Substitutions in an antibody Fv directed at a YHS domain-containing protein

The starting design was an antibody Fv that sat against a YHS domain-containing protein from Verrucomicrobiae through its heavy chain. All structures and outcomes were computed rather than measured, each effect being inferred from the predicted interface.

Target: MMKTTITLLTTIFLASCAATASSSAATKPYTKSTCAVTDNKLGSMGSPVTKVYDGQEVKFCCKPCVAKFEKNPRKYLAKIR

Starting design: VH: QVQLVQSGAEVKKPGSSVKVSCKASGGTFGIYRISWVRQAPGQGLEWMGWINPVFRRLNYAQKFQGRVIITADESSNTAYMELNSLKSEDTAVYYCAKTYVGITTTDGDNSPYALDIWGQGTMVTVSS VL: DIVLTQTPLSLPVSLGDQASISCRSSQSLLYSNGNNYLHWYLQKPGQSPKLLIYKASNRASGVPDRFSGSGSGTDFTLKISRVEAEDLGVYFCSQNYPDRPQTFGAGTKLELK

The predicted pose of the binder on its target:
């Protein structure tokens, strides 16, 4: 009577020591005081926009900057790593 | 309009490994994860894990930890899923699918956060 | 892991019927941002699954308005107001509540009587 969803019981989790760090990573904070897309100071153009992308926090000065980031994330990620 | 194109069907012997590719065409890897989901004949869907190449994040389903390796090559816009120590019950169609992953922690988040584009599937048959 | 229970597992219909499919979750799928991370997929024979409804009630692009989703927390429903031949196949609910392993319901086969 097996579903693909769940059979939580098994000891397998104990044996997979190398892979025990599955989705447990904490959200990495955004540490800069400026927008991820522009060099504007956060808060200078109203309330900052904050998004989380698979555990990485990113902050923007305005909504249009979110769109720019999402079209070319590699361009802007280099600035925040 | 990213499309996901997978490698062709494979026939494998028990104890061997398979590596399935999933190429994103029509663009580069964006702000999305590539998830791997399998379906045994006549059965439901089973999540195996995901990778987010741009944000360099990875997650495996507990059932497959230790047997599955998910990687990506950003230069070729291709994700890979390798399943080791194959058994007959690993006979299935293997799908890759993408998910937009941006969310806010406040109300009004409009992001889909779902498996919105799927590859065509790769049949892997494990038999003696 | 979060268990999704779909009912019914088989749903025989005539074309033009209204259809209703239930998905119940073992844990709440309502996140702190007000979204329910429950999605519906249709897999037609011989095809990959296709997204129909995301976050409980939002239709994906190109999905006809005869499909609607509702519910919150642990109880969710997919409705088809007038079944057409192209709607036949297997419907899956799925959850990807943030920071939890993704899971699928067992599926509901929508088939002709």
């Amino acid at each position: 009577m097996m579903k693909t969803t769940i059979t939580l019981l098994t000891t397998i989790f104990l044996a997979s020591c190398a892979a025990t760090a599955s989705s447990s990573a904490a959200t990495k904070p955004y540490t800069k005081s400026t927008c991820a897309v522009t060099d504007n100071k956060l808060g200078s153009m109203g309330s900052p926009v904050t998004k989380v992308y698979d555990g990485q926090e990113v902050k923007f000065c305005c909504k249009p900057c979110v769109a720019k980031f999402e079209k070319n994330p590699r361009k802007y990620l280099a600035k925040i790593r | 309009q990213v499309q996901l194109v997978q490698s062709g069907a494979e026939v494998k012997k028990p104890g061997s490994s398979v590596k399935v590719s999933c190429k994103a065409s029509g663009g580069t890897f964006g702000i999305y994860r590539i998830s791997w989901v399998r379906q045994a004949p006549g059965q439901g869907l089973e999540w195996m894990g995901w990778i987010n190449p741009v944000f360099r994040r990875l997650n495996y389903a507990q059932k497959f930890q230790g047997r599955v390796i998910i990687t990506a090559d950003e230069s070729s816009n291709t994700a890979y899923m390798e399943l080791n120590s194959l058994k007959s019950e690993d006979t299935a169609v293997y799908y890759c699918a993408k998910t937009y992953v941006g969310i806010t922690t406040t109300d009004g988040d409009n992001s889909p956060y779902a498996l919105d584009i799927w590859g065509q599937g790769t049949m892997v048959t494990v038999s003696s | 892991d979060i268990v999704l229970t779909q009912t019914p597992l088989s749903l025989p219909v005539s074309l033009g019927d209204q259809a209703s499919i239930s998905c119940r979750s073992s844990q709440s799928l309502l996140y702190s941002n007000g979204n329910n991370y429950l999605h519906w997929y249709l897999q037609k024979p011989g095809q990959s699954p296709k997204l129909l409804i995301y976050k409980a009630s939002n239709r994906a692009s190109g999905v006809p308005d005869r499909f609607s989703g509702s519910g919150s927390g642990t109880d969710f429903t997919l409705k088809i107001s007038r079944v057409e031949a192209e709607d036949l196949g297997v419907y899956f609910c799925s959850q990807n509540y943030p920071d939890r392993p993704q899971t699928f319901g067992a599926g509901t086969k929508l088939e002709l009587k």

Numbering is sequential along each chain. H: and L: mark the antibody's heavy and light chains, and target residues have no prefix. The target's D54, in a turn between strands, was surrounded by H:R33, H:W50, H:N52, H:R57 and H:V101. Nearby, H:I31, H:V54 and H:F55 covered a largely hydrophobic patch formed by Y53 and the helical residues F69, P73 and L77. Each variant was made from, and compared with, the best design so far, called the template.

(1) H:N52R and H:I103L replaced a CDR-H2 asparagine hydrogen-bonded to D54 and a CDR-H3 isoleucine whose backbone paired with that of V52. Predicted binding worsened sharply, and no reliable pose emerged. Arginine may have been too long for the space beside D54 despite its complementary charge, although the leucine could also have been responsible.

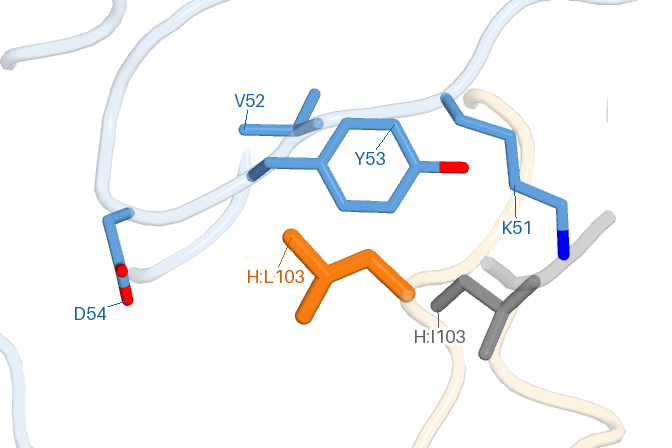
H:I103L beside K51, V52, Y53 and D54, with the old side chain gray, the new one orange and target residues blue. Only one of the repeated predictions is pictured each time, with dashes for its possible hydrogen bonds; the description keeps to bonds found in a majority of the models.

(2) H:R33N and H:R57H changed the CDR-H1 arginine salt-bridged to D54 and the CDR-H2 arginine that lay against D54 and bonded to its backbone. The result was a steep decline in predicted binding, with the pose left uncertain. Shorter, largely neutral side chains probably left the aspartate without a charged partner.

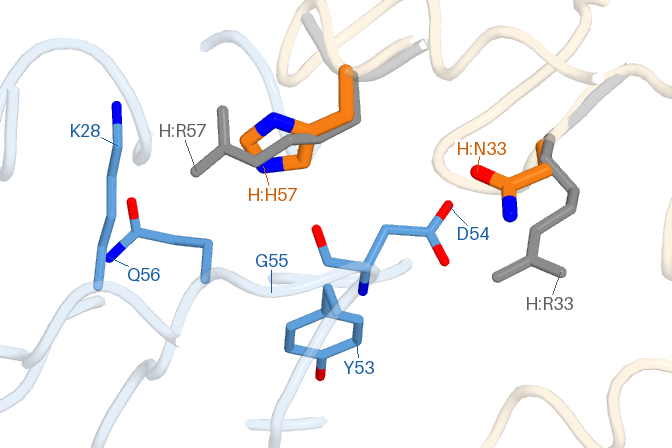
H:R57H and H:R33N, overlaid on the template pose, near Y53, D54 and G55.

(3) H:I31V, H:F55I, H:V101T and H:G102V were combined. H:I31 had contacted Y53, E70 and P73, and H:F55 had contacted Y53, Q56, F69 and L77. H:V101 had rested on D54, while H:G102 only grazed K51 to Y53. Predicted binding became neither stronger nor weaker, and the template was kept. In a shifted pose, H:V31 lost E70, H:I55 traded F69 and L77 for D54, and H:T101 moved onto Y53. H:V102 formed a backbone hydrogen bond with D54 and H:V54 reached L77, gains that may have offset the losses.

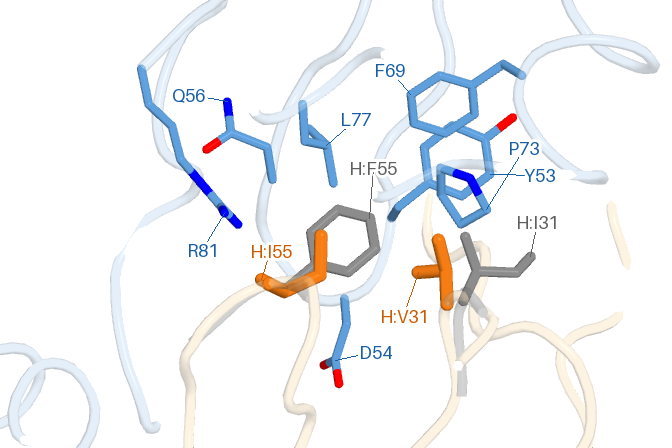
H:F55I and H:I31V near Y53, D54, Q56, F69 and P73, with the template overlaid on the new pose.

(4) H:F55S and H:I103V removed the ring lying among Y53, F69 and L77 and shortened the residue paired with V52. Predicted affinity fell far, and the Fv could not be placed reliably. A small polar serine would leave the hydrophobic patch uncovered, though its effect was not separated from the valine's.

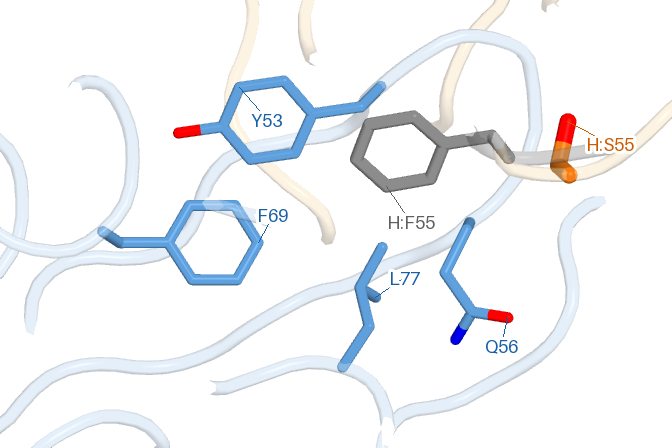
H:F55S, overlaid on the template pose, among Y53, Q56, F69 and L77.

(5) H:I31L, H:F55D, H:R57K and H:Y100D altered two residues on the hydrophobic patch, an arginine beside D54, and the CDR-H3 tyrosine hydrogen-bonded to K51 and E70. Modelled binding worsened greatly, without a dependable pose. The aspartates were the likeliest cause, since one would bring charge onto a nonpolar surface and the other would face the acidic E70.

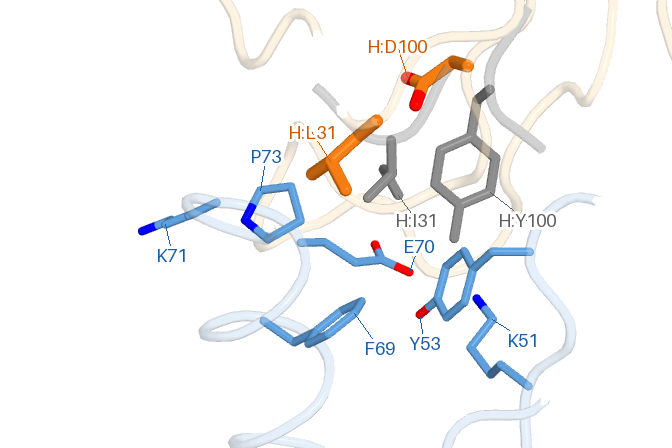
H:I31L and H:Y100D, overlaid on the template pose, near K51, Y53, E70 and P73.

(6) H:F55G and H:Y100R again replaced the phenylalanine on the patch and the tyrosine bonded to K51 and E70. A large decline in binding was predicted, and the pose was unresolved. Any attraction between the arginine and E70 may have been outweighed by repulsion from K51 or by loss of the phenyl ring.

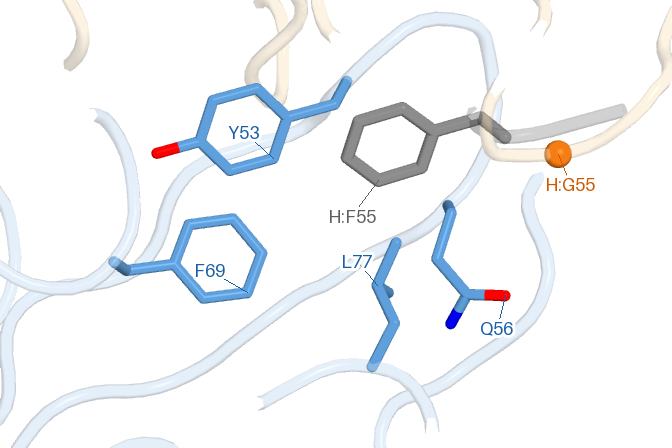
H:F55G, overlaid on the template pose, facing Y53, Q56, F69 and L77.

(7) H:T28V, H:F29Y and H:R33L in CDR-H1 were joined by L:T103S in CDR-L3. Only H:R33 had made steady contact, through its salt bridge to D54. Binding was expected to be much weaker, and no trustworthy pose was found. Leucine cannot pair with a carboxylate, so this result, like variant 2, suggested a need for the arginine.

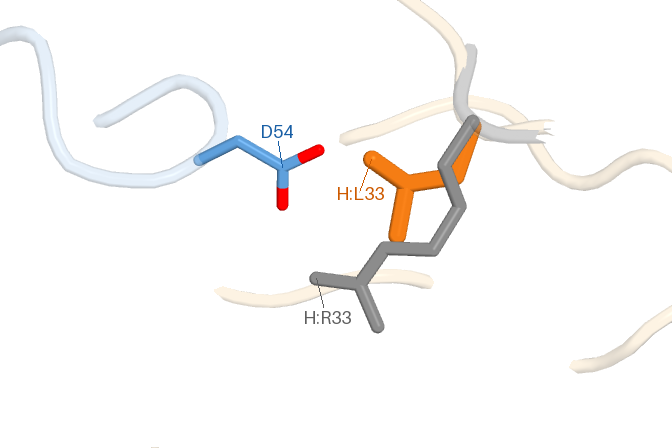
H:R33L, overlaid on the template pose, beside D54.

(8) H:F55G was paired with H:Y113F, at a CDR-H3 position that only brushed D54. Predicted affinity dropped steeply, with no settled pose. Because the second substitution merely removed a peripheral hydroxyl, this was the clearest sign that the patch needed a substantial hydrophobic side chain at H:55.

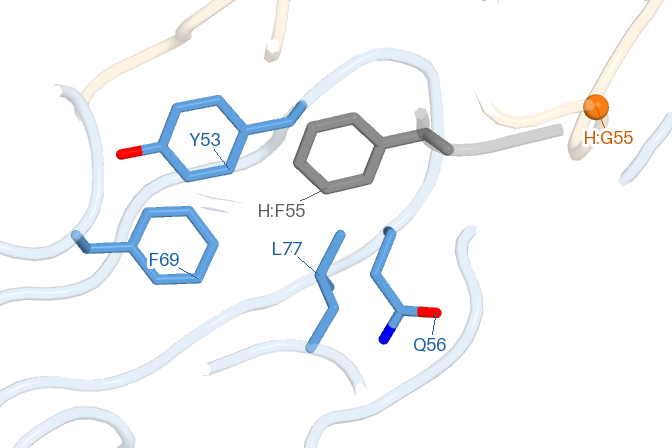
H:F55G, overlaid on the template pose, with Y53, Q56, F69 and L77.

(9) H:V54I and H:G102M enlarged the valine that lay on P73 and R74 and bonded through its backbone to R81, and the glycine that skimmed the target strand. Predicted binding improved, and this variant became the template. H:I54 kept the valine's contacts, while the H:M102 backbone hydrogen-bonded to D54. As the pose shifted, H:F55 moved from L77 to I80, the framework residue H:E74 switched its salt bridge from R74 to R81, and the H:P53 backbone also engaged R81. H:Y100 lost its bond to K51. Firmer anchoring at D54 and R81 plausibly explained the gain, but neither substitution was tested alone.

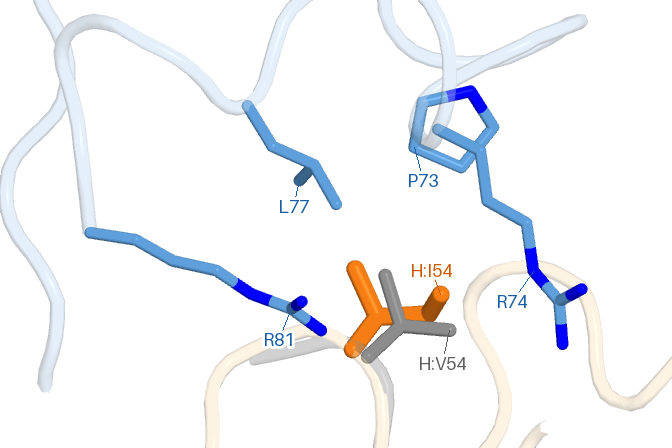
H:V54I near P73, R74, L77 and R81, with the previous template overlaid on the new pose.

(10) H:W50S, H:P53D, H:I54V and H:R57G all fell in CDR-H2. H:W50 had rested on D54, H:P53 and H:I54 had bonded to R81, and H:R57 had reached S24 and the backbones of A26 and D54. Computed binding worsened severely, leaving the pose undefined. Valine had been tolerated in the starting design, so the likelier causes were stripping large side chains from around D54 and losing a proline that may have shaped the loop.

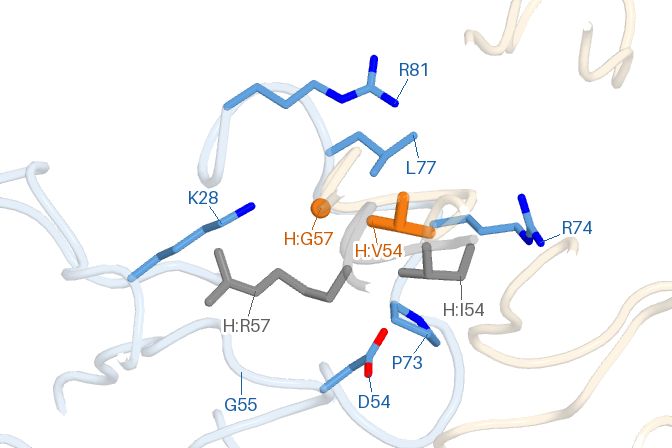
H:I54V and H:R57G near D54, P73, R74 and R81.

(11) H:F29V, H:L58I, L:D99Q and L:P101E involved heavy-chain residues that grazed R74 and S24, respectively, and CDR-L3 residues without steady contact. They produced a large decline in predicted binding. Of the new residues, only L:Q99 even brushed the target, at S23. The pose shifted, and although H:I54 gained L77, H:I31 lost E70 and H:V101 lost Y53 and D54. The damage was probably indirect, perhaps through altered loop support.

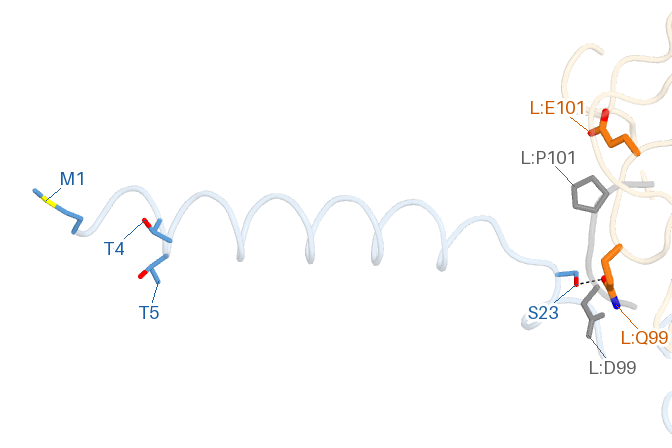
L:D99Q and L:P101E with M1, T4, T5 and S23.

(12) H:I31L and H:R56K conservatively replaced the isoleucine on Y53, E70 and P73 and an arginine that lay against R81 despite their like charges. The predicted effect was weaker binding. H:L31 added F69, whereas H:K56 made no steady contact and H:T105 left V52. Packing against R81 may have been worth more than relief of the repulsion, or leucine may have fitted less well despite its reach.

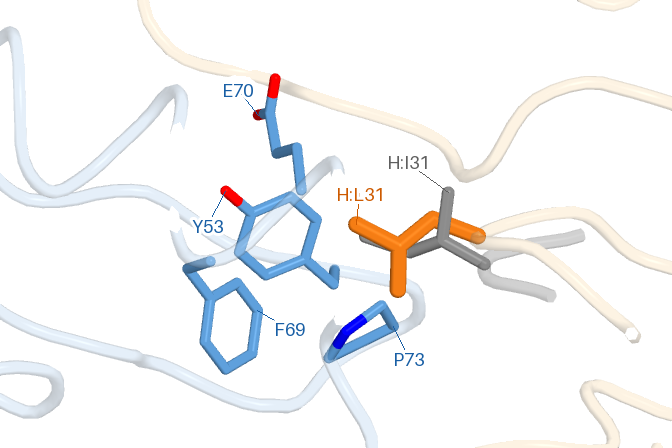
H:I31L against Y53, F69, E70 and P73.

(13) H:T28L and H:T105V replaced threonines that had grazed R74 and rested on K51 and V52, respectively. Predicted affinity went down. H:L28 just reached N72, and H:V105 lay on T50 and V52. The accompanying shift took H:I54 off R74 and broke the bonds from H:M102 to D54, which probably cost more than the added hydrophobicity returned.

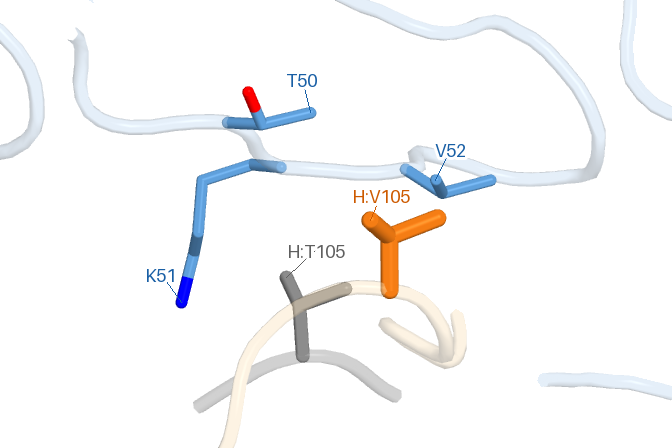
H:T105V beside T50, K51 and V52.

(14) H:R33T, H:I103M, H:T106I and L:R100N changed the salt-bridge partner of D54, the isoleucine now lying on Y53, and two residues without steady contact. Predicted binding worsened greatly, and the Fv adopted a different pose. H:I106 met V52, but H:T33 and L:N100 had no stable contact and H:M103 only skimmed Y53 and D54. Loss of the salt bridge was again a plausible cause, as was loss of the isoleucine.

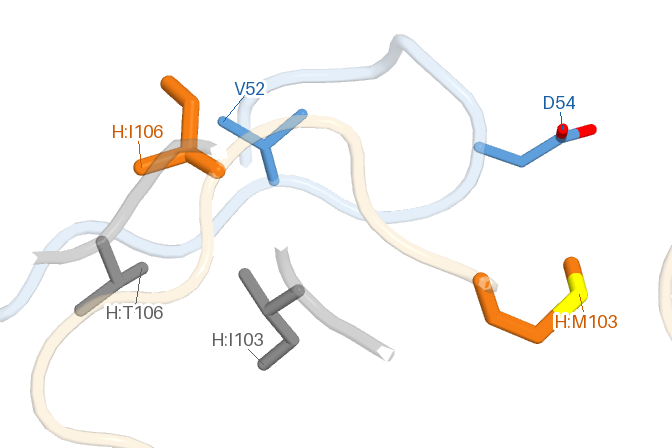
H:I103M and H:T106I near V52 and D54, with the template overlaid on the new pose.

(15) H:T28S, H:R57K, H:L115F and H:D116S altered the threonine near R74, the arginine reaching S24, A26 and D54, and two CDR-H3 residues away from the target. An improvement in binding was predicted, and the variant became the template. H:K57 lay against D54 without the arginine's hydrogen bonds, and the other new residues made no steady contact. H:I54 gained L77, while H:W50 left D54 and H:T105 left V52. These contacts did not clearly explain the gain, but lysine's acceptability here suggested that it had not caused the decline in variant 5.

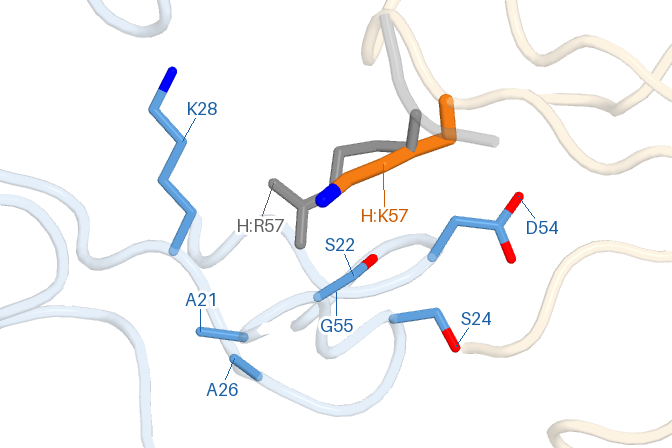
H:R57K near S24, A26, K28 and D54.

(16) L:N96F and L:P98G changed CDR-L3 residues that had no steady contact with the target. Binding was predicted to be stronger, and both were retained. Neither new residue reached the target, but the pose shifted and the H:F55 backbone gained a hydrogen bond to K28. The effect was presumably indirect, perhaps through the way CDR-L3 supported the heavy-chain loops.

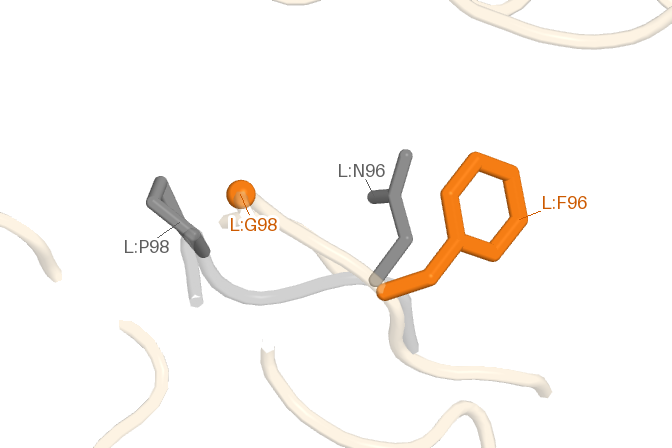
L:N96F and L:P98G, with the previous template overlaid on the new pose and no target residue close enough to be drawn.

Variant 16 was the best design overall, with a confidently modelled interface and predicted binding far better than at the start. It carried H:T28S, H:V54I, H:R57K, H:G102M, H:L115F, H:D116S, L:N96F and L:P98G.

Final design: VH: QVQLVQSGAEVKKPGSSVKVSCKASGGSFGIYRISWVRQAPGQGLEWMGWINPIFRKLNYAQKFQGRVIITADESSNTAYMELNSLKSEDTAVYYCAKTYVMITTTDGDNSPYAFSIWGQGTMVTVSS VL: DIVLTQTPLSLPVSLGDQASISCRSSQSLLYSNGNNYLHWYLQKPGQSPKLLIYKASNRASGVPDRFSGSGSGTDFTLKISRVEAEDLGVYFCSQFYGDRPQTFGAGTKLELK

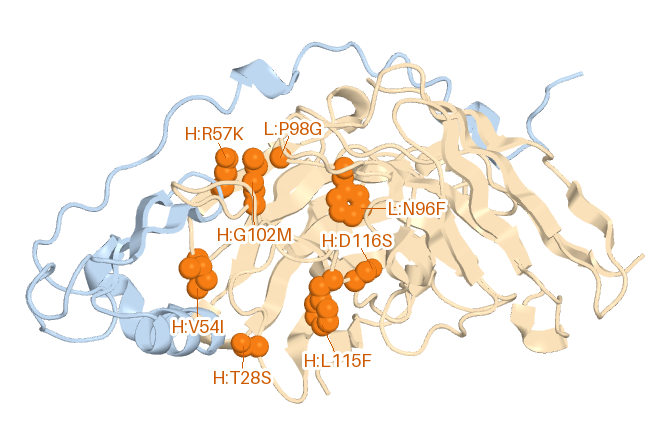
The final complex, with the target pale blue, the binder pale orange and side chains differing from the start as orange spheres.

The predictions favored a binder that surrounded D54 and covered the adjoining hydrophobic patch. D54 was best served by arginine at H:33, asparagine at H:52, a long basic residue at H:57 and backbone bonds from H:102. The patch of Y53, F69, P73, L77 and I80 suited isoleucine at H:31 and H:54 and phenylalanine at H:55, where isoleucine was tolerated in one combination. CDR-H3 followed the target strand, with H:I103 on Y53, the H:T104 backbone paired with V52 and H:T105 on K51. R81 was held by H:E74 and the CDR-H2 backbone, with H:R56 alongside.

Although substitutions were always tested in groups, the predictions argued against neutral residues at H:33, glycine or small polar or acidic residues at H:55, and replacement of H:I103. Residues outside the interface also needed care, since changes there accompanied both gains and losses in predicted binding.